A binder for this site on the bacterial chemotaxis protein CheW had to solve a mixed chemical problem. Nonpolar side chains lay along strands and a short helix, interspersed with acidic and basic residues, so covering the greasy surface also meant approaching charges. Every structure and binding effect described here was computed, and none was measured.

Target sequence: MQIQDGKHLTFCLGKEDYGIPILQVREIIGMMDITHVPKTPSYIKGVINLRGKIIPIMDLRLKFNMNPAEYTERTCIIVVEVNVNQIKKPMGLVVDMVSEVVNIDKDEIEEALDYGAKVEGDFLTGLGKVKDKVVMLLEIEKIFDNNDFSIVFEEAKV

Starting binder, a helical protein of 66 residues: DEEEEELIRMVREKFRRVVEEAEEEGREITEDDIRIAHIEVLVSSRLFHLADRAWDLFEQLWAAYQ

In silico complex, binder last:
Amino acid sequence: MQIQDGKHLTFCLGKEDYGIPILQVREIIGMMDITHVPKTPSYIKGVINLRGKIIPIMDLRLKFNMNPAEYTERTCIIVVEVNVNQIKKPMGLVVDMVSEVVNIDKDEIEEALDYGAKVEGDFLTGLGKVKDKVVMLLEIEKIFDNNDFSIVFEEAKV
Amino acid sequence: DEEEEELIRMVREKFRRVVEEAEEEGREITEDDIRIAHIEVLVSSRLFHLADRAWDLFEQLWAAYQ
């Protein structure tokens, strides 16, 4: 389990706060039209064309089996880089709202609760204490299944 | 318009601070520094629809600084 202290980008899904290391973030963009790709899990919403690059889009609410929500003016796409077979590939994550950039020191991070994190698919690397809130720190590479990216990237390649 | 003028001011101020920090630490500005600054400006301004404009401004400032 890789716990990373330092700057994090925080965001909301429903009433819960999440965070990812800012170095994994390429950019943040507002919602744009997503082109559906057939034969993908429901949480793979499709792809976008971002300045000529095709970027797959994952809806995090659906990935986490949360209730779906309508997109609003606060909805954002966080473009992250993930390692897939030793190649860095971009992926967009739809979130309800981006909150802030905060620094989280090692002594402000607690290990995720085993029963909680494992029940929810081991997406958490830890729990960050930010002011009076708990921020669930995510492991980006565990969020996606290699099959998810294989369906989108390999078919576009082949 | 007023949003774009505010964005320009925020980008210039943020870039200035990136330069100051790098010079105080005796290091060069990296692509990660600029990427992080871009994100920070967008998050604090909430002007996500202007993300490309903000990025272009950071790139112009960085190129001129080198």
């Amino acid at each position: 389990m890789q716990i990373q202290d330092g700057k994090h980008l925080t965001f909301c899904l429903g009433k819960e706060d999440y965070g990812i290391p800012i170095l994994q973030v390429r950019e943040i963009i507002g919602m744009m039209d997503i082109t559906h790709v057939p034969k993908t899990p429901s949480y793979i919403k499709g792809v976008i064309n971002l300045r000529g690059k095709i970027i797959p889009i994952m809806d995090l609410r659906l990935k986490f089996n949360m209730n779906p929500a309508e997109y609003t003016e606060r909805t954002c796409i966080i473009v992250v880089e993930v390692n897939v077979n030793q190649i860095k590939k971009p992926m967009g994550l739809v979130v309800d709202m981006v909150s802030e950039v905060v620094n989280i020191d090692k002594d402000e991070i607690e290990e995720a609760l085993d029963y909680g994190a494992k029940v929810e698919g081991d997406f958490l690397t830890g729990l960050g204490k930010v002011k009076d809130k708990v921020v669930m720190l995510l492991e980006i590479e565990k969020i996606f299944d290699n099959n998810d990216f294989s369906i989108v990237f390999e078919e576009a390649k082949v | 318009d007023e949003e774009e003028e505010e964005l320009i001011r925020m980008v210039r101020e943020k870039f200035r601070r990136v330069v100051e920090e790098a010079e105080e630490e005796g290091r060069e500005i990296t692509e990660d520094d600029i990427r992080i600054a871009h994100i920070e400006v967008l998050v604090s301004s909430r002007l996500f629809h202007l993300a490309d404009r903000a990025w272009d401004l950071f790139e112009q400032l960085w190129a001129a600084y080198q």

In the starting model, the binder's second helix laid Ile36, Ile39 and Val43 across a target surface that included Ile22, Val25, Val98 and Val101, while its Glu40 formed a salt bridge with target Lys7. In the following loop, binder Arg46 hydrogen-bonded to the backbone of target Val98 and Ser99, and binder Phe48 rested against target Ile28, Cys76 and Val98.

All edits were made to the binder, two per trial. Each variant was compared with the reference, the best design up to that point, and its edits were kept only if it became the new reference.

In trial 1, the binder with p.Ile39Val and p.Arg46Val was predicted to bind less avidly than the reference. The shorter side chain at 39 still met target Ile22 but exchanged Val25 for Ile28. Val46 could not donate the arginine's hydrogen bonds and only grazed target Arg74. Either change could have been responsible.

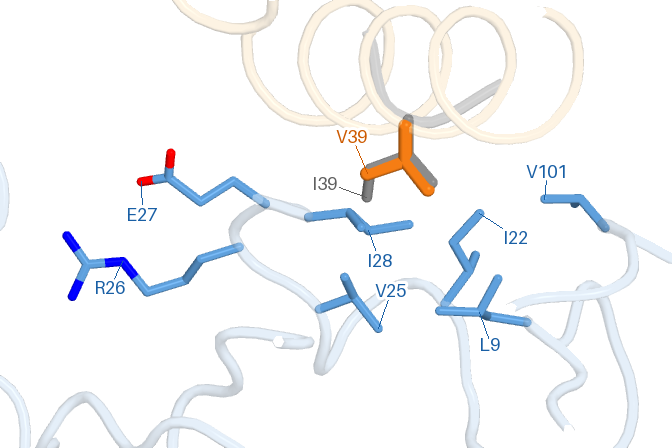
The p.Ile39Val edit near target Ile22, Val25 and Ile28, with the old side chain gray, the new one orange and target residues blue. Each close-up shows one of several predicted models, with close polar atoms joined by dashes; the description keeps to bonds found in a majority of the models.

Trial 2 evaluated p.Ile36Asn with p.Leu42Met, and the computed call was strongly unfavorable. Asn36 still lay against target Ile22, but a polar amide is a poor partner for a hydrocarbon, which may explain the cost. On the second helix, Met42 also lost leucine's faint touch on target Ile28, and Asp32 left target Leu23.

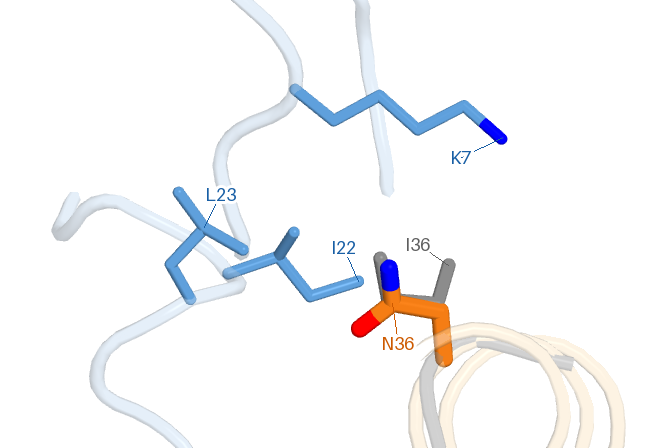
The p.Ile36Asn edit beside target Lys7, Ile22 and Leu23.

Trial 3 combined p.Ile39Phe and p.Glu40Asp, which would probably compromise binding severely. The phenyl ring extended the contacts of position 39 to target Arg26, Glu27 and Ile28. However, Asp40, one methylene shorter than glutamate, lost the salt bridge to target Lys7, and binder Asp52 lost its bridge to target Arg51. The broader packing apparently did not make up for these losses.

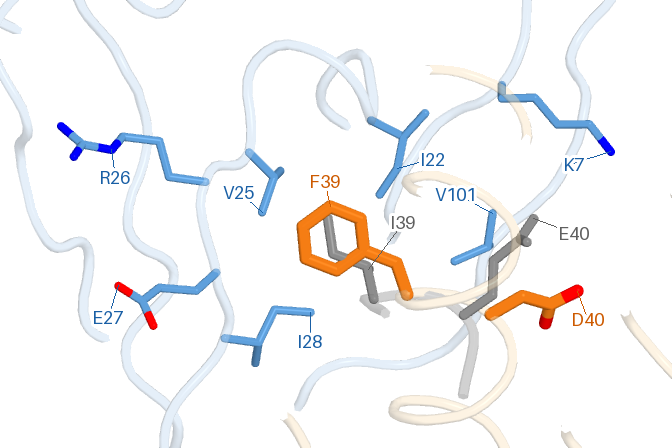
The p.Ile39Phe and p.Glu40Asp edits with target Lys7, Ile22, Val25 to Ile28, and Val101.

In trial 4, the p.Glu40Lys and p.Phe48Pro variant had a far weaker modelled association than the reference. Lys40 put a positive charge beside target Lys7, turning attraction into likely repulsion. Pro48 gained a backbone hydrogen bond with target Gly30 but gave up the phenyl ring's contacts with Ile28 and Val98.

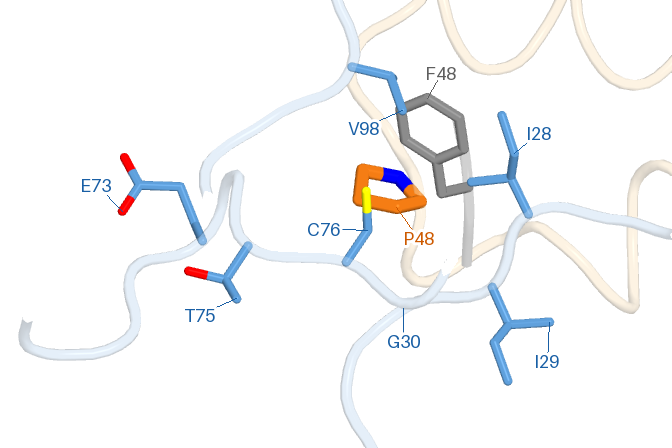
The p.Phe48Pro edit near target Ile28, Gly30, Cys76 and Val98.

In trial 5, p.Glu40Tyr with p.Arg46Thr was predicted to hinder binding. Tyr40 kept contact with target Val101 but had no charge to pair with Lys7. Thr46 made no lasting contact in place of the arginine's hydrogen bonds, so two polar interactions vanished together.

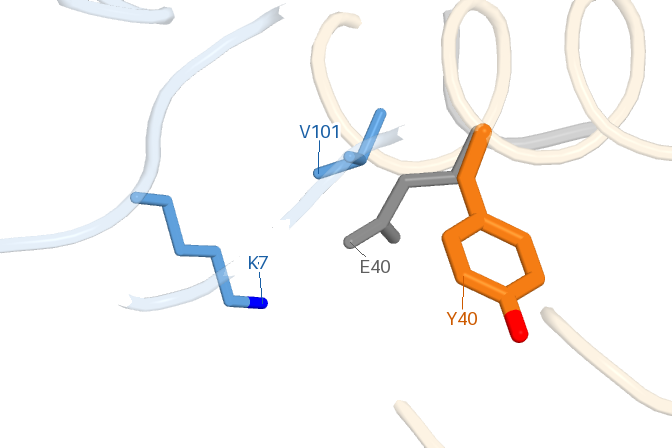
The p.Glu40Tyr edit beside target Lys7 and Val101.

The trial 6 variant, p.Glu6Arg with p.Trp55Arg, was computed to bind more tightly than the reference. Position 6, on the first helix, stayed clear of the target before and after. On the third helix, Trp55 had made no stable contact, whereas Arg55 formed a salt bridge with target Glu27, despite the nearby positive charge of target Arg51. That pairing was a plausible source of the gain, although the edits also made the binder less negative overall. Both were carried forward in the new reference.

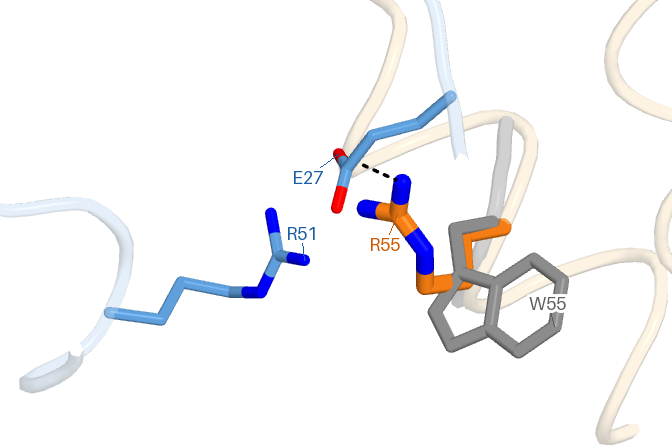
The p.Trp55Arg edit beside target Glu27 and Arg51.

In trial 7, the binder with p.Phe48Trp and p.Arg55Tyr was expected to bind less avidly than this reference. The larger ring touched target Val98 as well as Ile28 and Cys76, but binder Ile39 lost a contact it had acquired with Ile28, perhaps through crowding. Neutral Tyr55 forfeited the bridge to target Glu27.

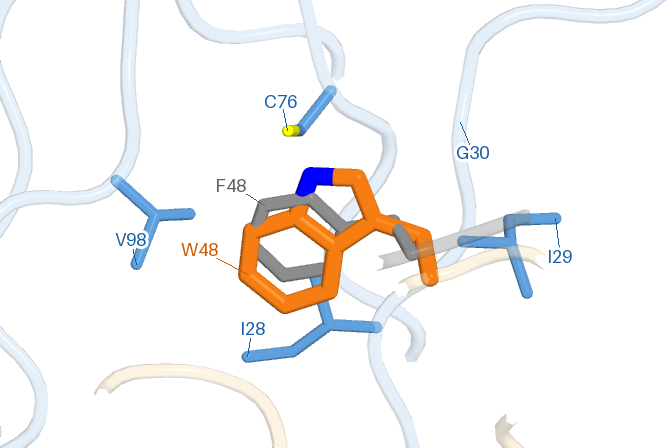
The p.Phe48Trp edit near target Ile28, Cys76 and Val98.

For p.Glu40Val with p.Arg55Lys, in trial 8, the predicted effect on binding was unfavorable. Val40 retained the packing on target Val101 without the bridge to Lys7. Lys55 remained close to target Arg51 but no longer paired with Glu27, so conserving the charge had not conserved the interaction.

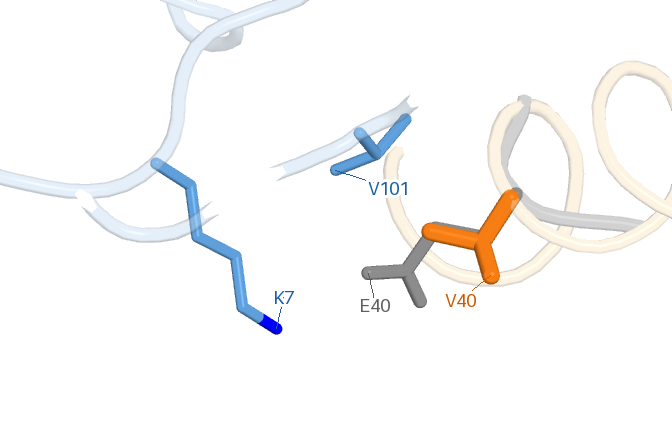
The p.Glu40Val edit beside target Lys7 and Val101.

If the trial 9 edits, p.Ile36Lys and p.Glu40Met, were made, binding would probably be greatly impaired. The variant could not be placed reliably on the target, leaving its contacts unknown. Chemically, it put a charge where isoleucine had met target Ile22 and removed the partner of target Lys7.

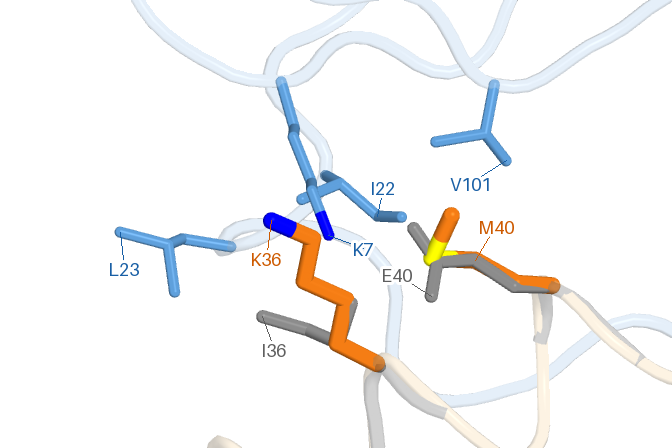
The p.Ile36Lys and p.Glu40Met variant laid onto the reference pose, near target Lys7, Ile22, Leu23 and Val101.

With p.Arg46Gly and p.Arg55Tyr, in trial 10, the modelled association was weaker than in the reference. Neither new residue held on to the target, so the hydrogen bonds to its Val98 and Ser99 and the bridge to its Glu27 were all lost. Glycine may also have loosened the loop.

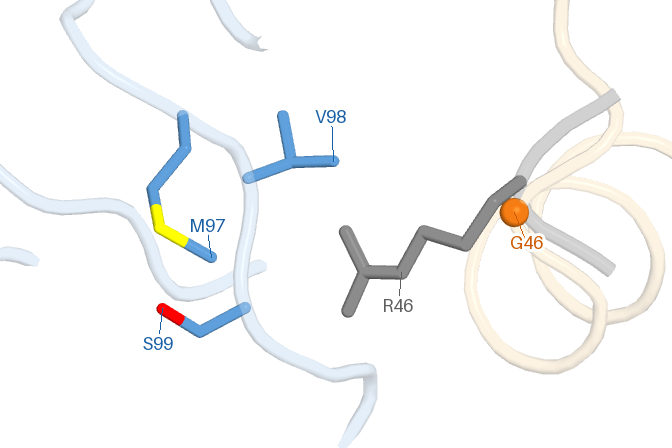
The p.Arg46Gly edit beside target Met97, Val98 and Ser99.

In trial 11, p.Glu40Asp and p.Val43Tyr were predicted to hinder binding greatly. No dependable bound arrangement emerged. Val43 had sat against target Val98 and Glu100, where a bulky ring may not fit, but the shortened acid at 40 was an equally reasonable suspect.

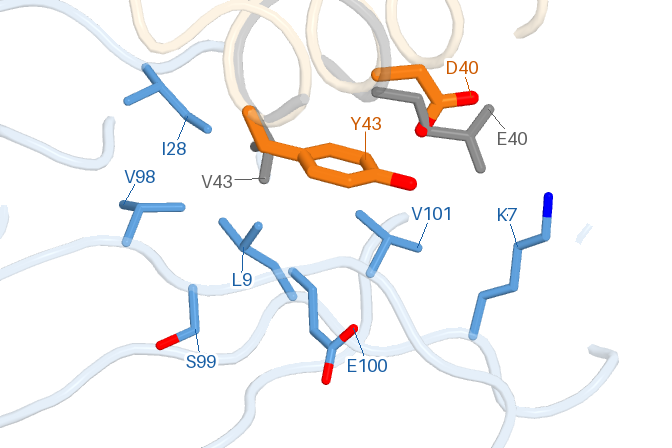
The p.Val43Tyr and p.Glu40Asp edits near target Lys7 and Val98 to Val101.

The trial 12 variant, p.Glu40Tyr with p.Arg46Lys, was computed to bind less tightly than the reference. Lys46 preserved the hydrogen bonds to target Val98 and Ser99, while Tyr40 again touched target Val101 without pairing with Lys7. The missing salt bridge was therefore the likelier cause.

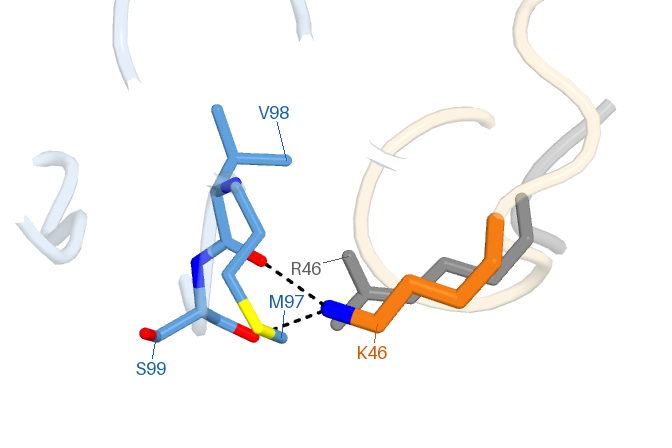
The p.Arg46Lys edit beside target Met97, Val98 and Ser99.

In trial 13, the binder with p.Asp1Ser and p.Leu7Ile was expected to bind about as avidly as the reference. These positions, at the amino terminus and in the first helix, had no persistent target contact before or after. Neither edit was kept.

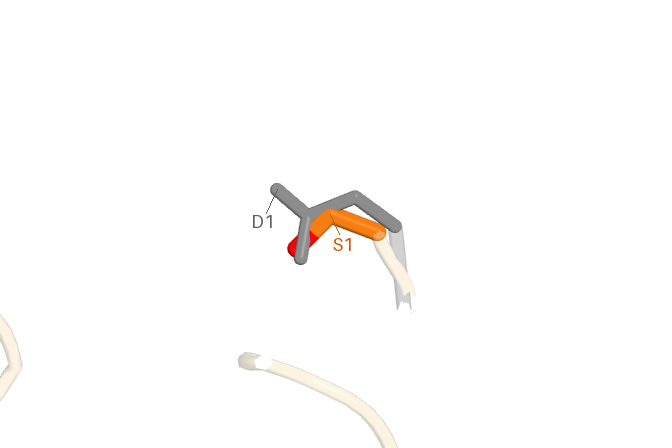
The p.Asp1Ser edit, with no target residue close enough to be drawn.

Trial 14 evaluated p.Ile36Arg with p.Phe48Ala, and the computed verdict was strongly unfavorable. Arg36 left target Ile22 and merely brushed Leu23, while Ala48 lost the ring's contacts with target Ile28 and Cys76. As with proline, a backbone hydrogen bond to target Gly30 appeared, but it seemed a poor exchange for the nonpolar packing lost at the two positions.

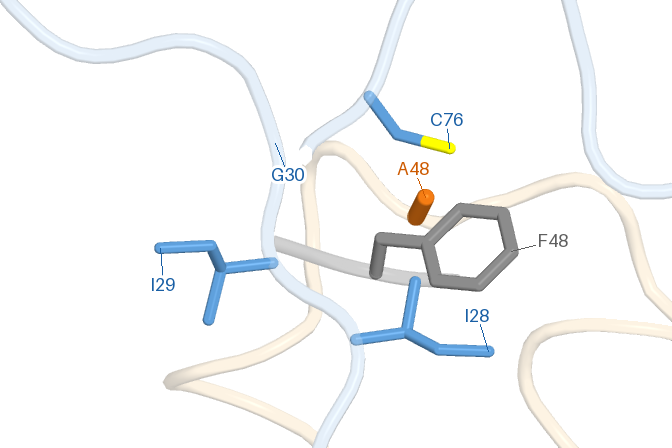
The p.Phe48Ala edit near target Ile28, Ile29, Gly30 and Cys76.

Trial 15 paired p.Glu40Gln with p.Val43Asn, which would probably damage binding severely. The model settled on no trustworthy placement. Glutamine kept glutamate's length without its charge, and asparagine brought a polar group to the spot facing target Val98, but their effects could not be separated.

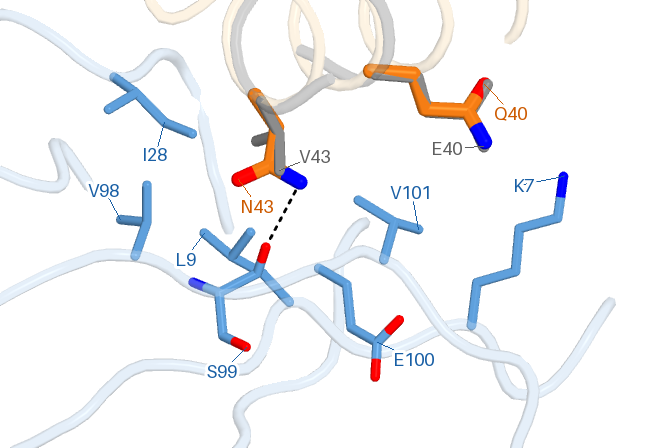
The p.Val43Asn and p.Glu40Gln edits near target Lys7 and Val98 to Val101.

In the trial 16 variant, p.Ile8Val with p.Phe48Tyr, the predicted association was about as strong as in the reference. Position 8 remained off the interface, and Tyr48 lay against target Ile28 and Cys76 just as phenylalanine had. The site apparently tolerated a hydroxyl on the ring. The reference was unchanged.

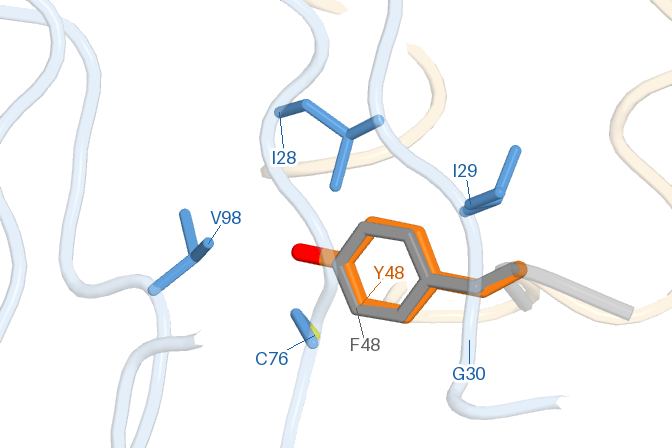
The p.Phe48Tyr edit near target Ile28, Cys76 and Val98.

In trial 17, p.Leu42Val with p.Arg46Thr was predicted to be roughly neutral for binding. Val42 grazed target Ile28 as leucine had. Thr46 lost the hydrogen bonds to target Val98 and Ser99, and binder Phe48 slipped off target Cys76, yet no clear penalty followed. Unless valine compensated, those bonds mattered little, which suggested that the partner edits weighed more in the earlier trials at 46. Neither edit was retained.

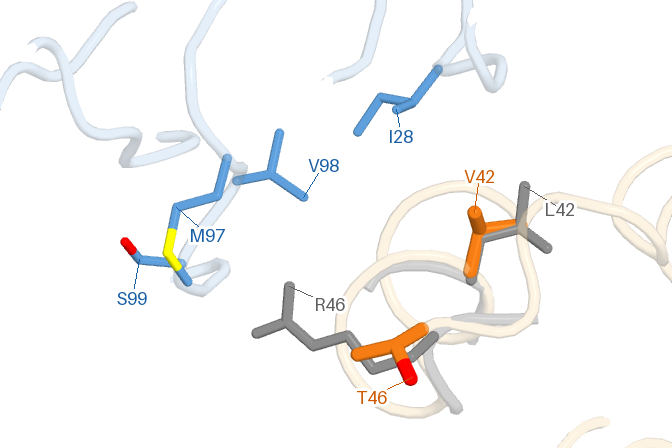
The p.Arg46Thr and p.Leu42Val edits near target Ile28, Met97, Val98 and Ser99.

The trial 18 variant, p.Ile36Arg with p.Arg46Trp, was computed to bind far less tightly than the reference. Trp46 traded the hydrogen bonds for packing on target Arg74 and Met97. Arg36 touched target Ile22 this time, but brought a charge to a nonpolar contact. Suspicion fell mainly on position 36, since every polar replacement there had accompanied a large predicted loss.

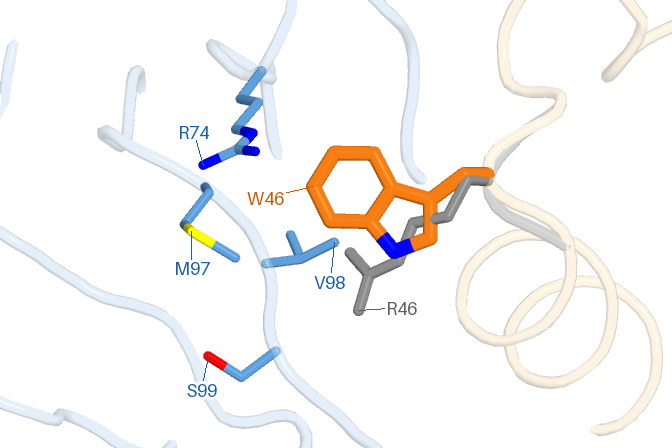
The p.Arg46Trp edit near target Arg74, Met97, Val98 and Ser99.

In trial 19, the binder with p.His38Asn and p.Leu42Met was predicted to bind more avidly than the reference. Position 38, on the second helix, made no stable target contact with either side chain, but flexible Met42 settled against target Ile28, which leucine had only grazed. Binder Phe48 gained a backbone hydrogen bond with target Gly30, Ala51 met target Ile29, and binder Lys14 was no longer close to the like charge of target Lys7. Binder Arg55 lost its bridge to target Glu27 and lay against Arg51, so that bridge was not indispensable. Met42 had made no such contact alongside Asn36 in trial 2, suggesting that its value depended on context. Both edits were kept.

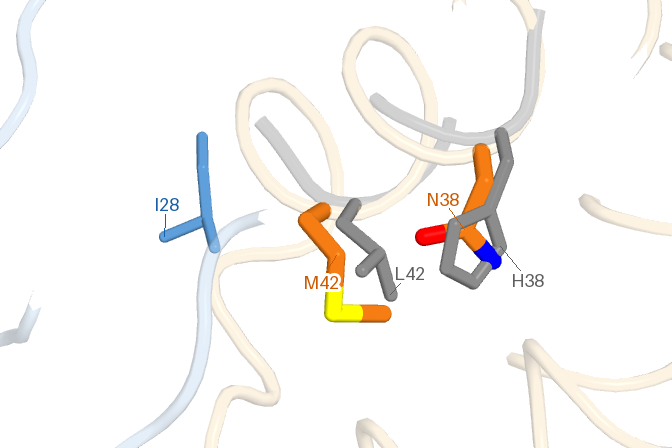
The p.Leu42Met and p.His38Asn edits with target Ile28.

This variant was the best design overall. It carried p.Glu6Arg, p.His38Asn, p.Leu42Met and p.Trp55Arg, had a confidently modelled interface, and was predicted to bind far better than the starting binder.

Final sequence: DEEEERLIRMVREKFRRVVEEAEEEGREITEDDIRIANIEVMVSSRLFHLADRARDLFEQLWAAYQ

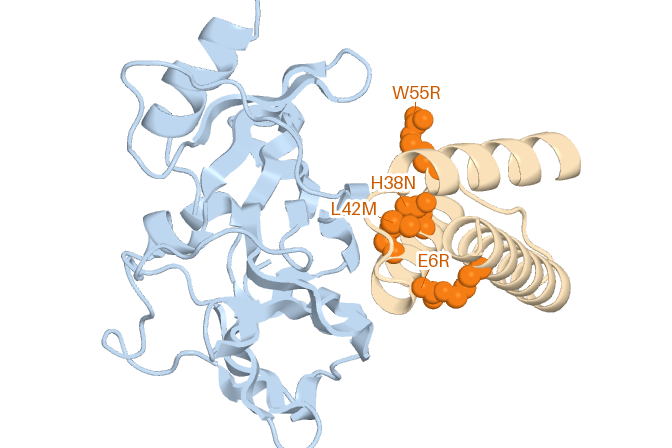
The whole final complex, with the target pale blue, the binder pale orange and the side chains that differ from the start as orange spheres.

Although no edit was tested alone, the predictions favored a nonpolar binder face: Ile36 against target Ile22, Ile39 across Ile22, Val25 and Ile28, compact Val43 against Val98, and phenylalanine or tyrosine at 48 over Ile28 and Cys76. Methionine at 42 could extend that face onto target Ile28. Among the polar positions, binder Glu40 had the strongest support, apparently because it offered both the charge and the reach to pair with target Lys7. Arginine was preferred at binder position 55, near target Glu27 and Arg51, though its role was less certain, and Arg46 appeared replaceable. The changes to avoid, on these predictions, were polar or charged residues at 36, bulky or polar ones at 43, removal of the aromatic ring at 48, and any of the tested replacements for Glu40.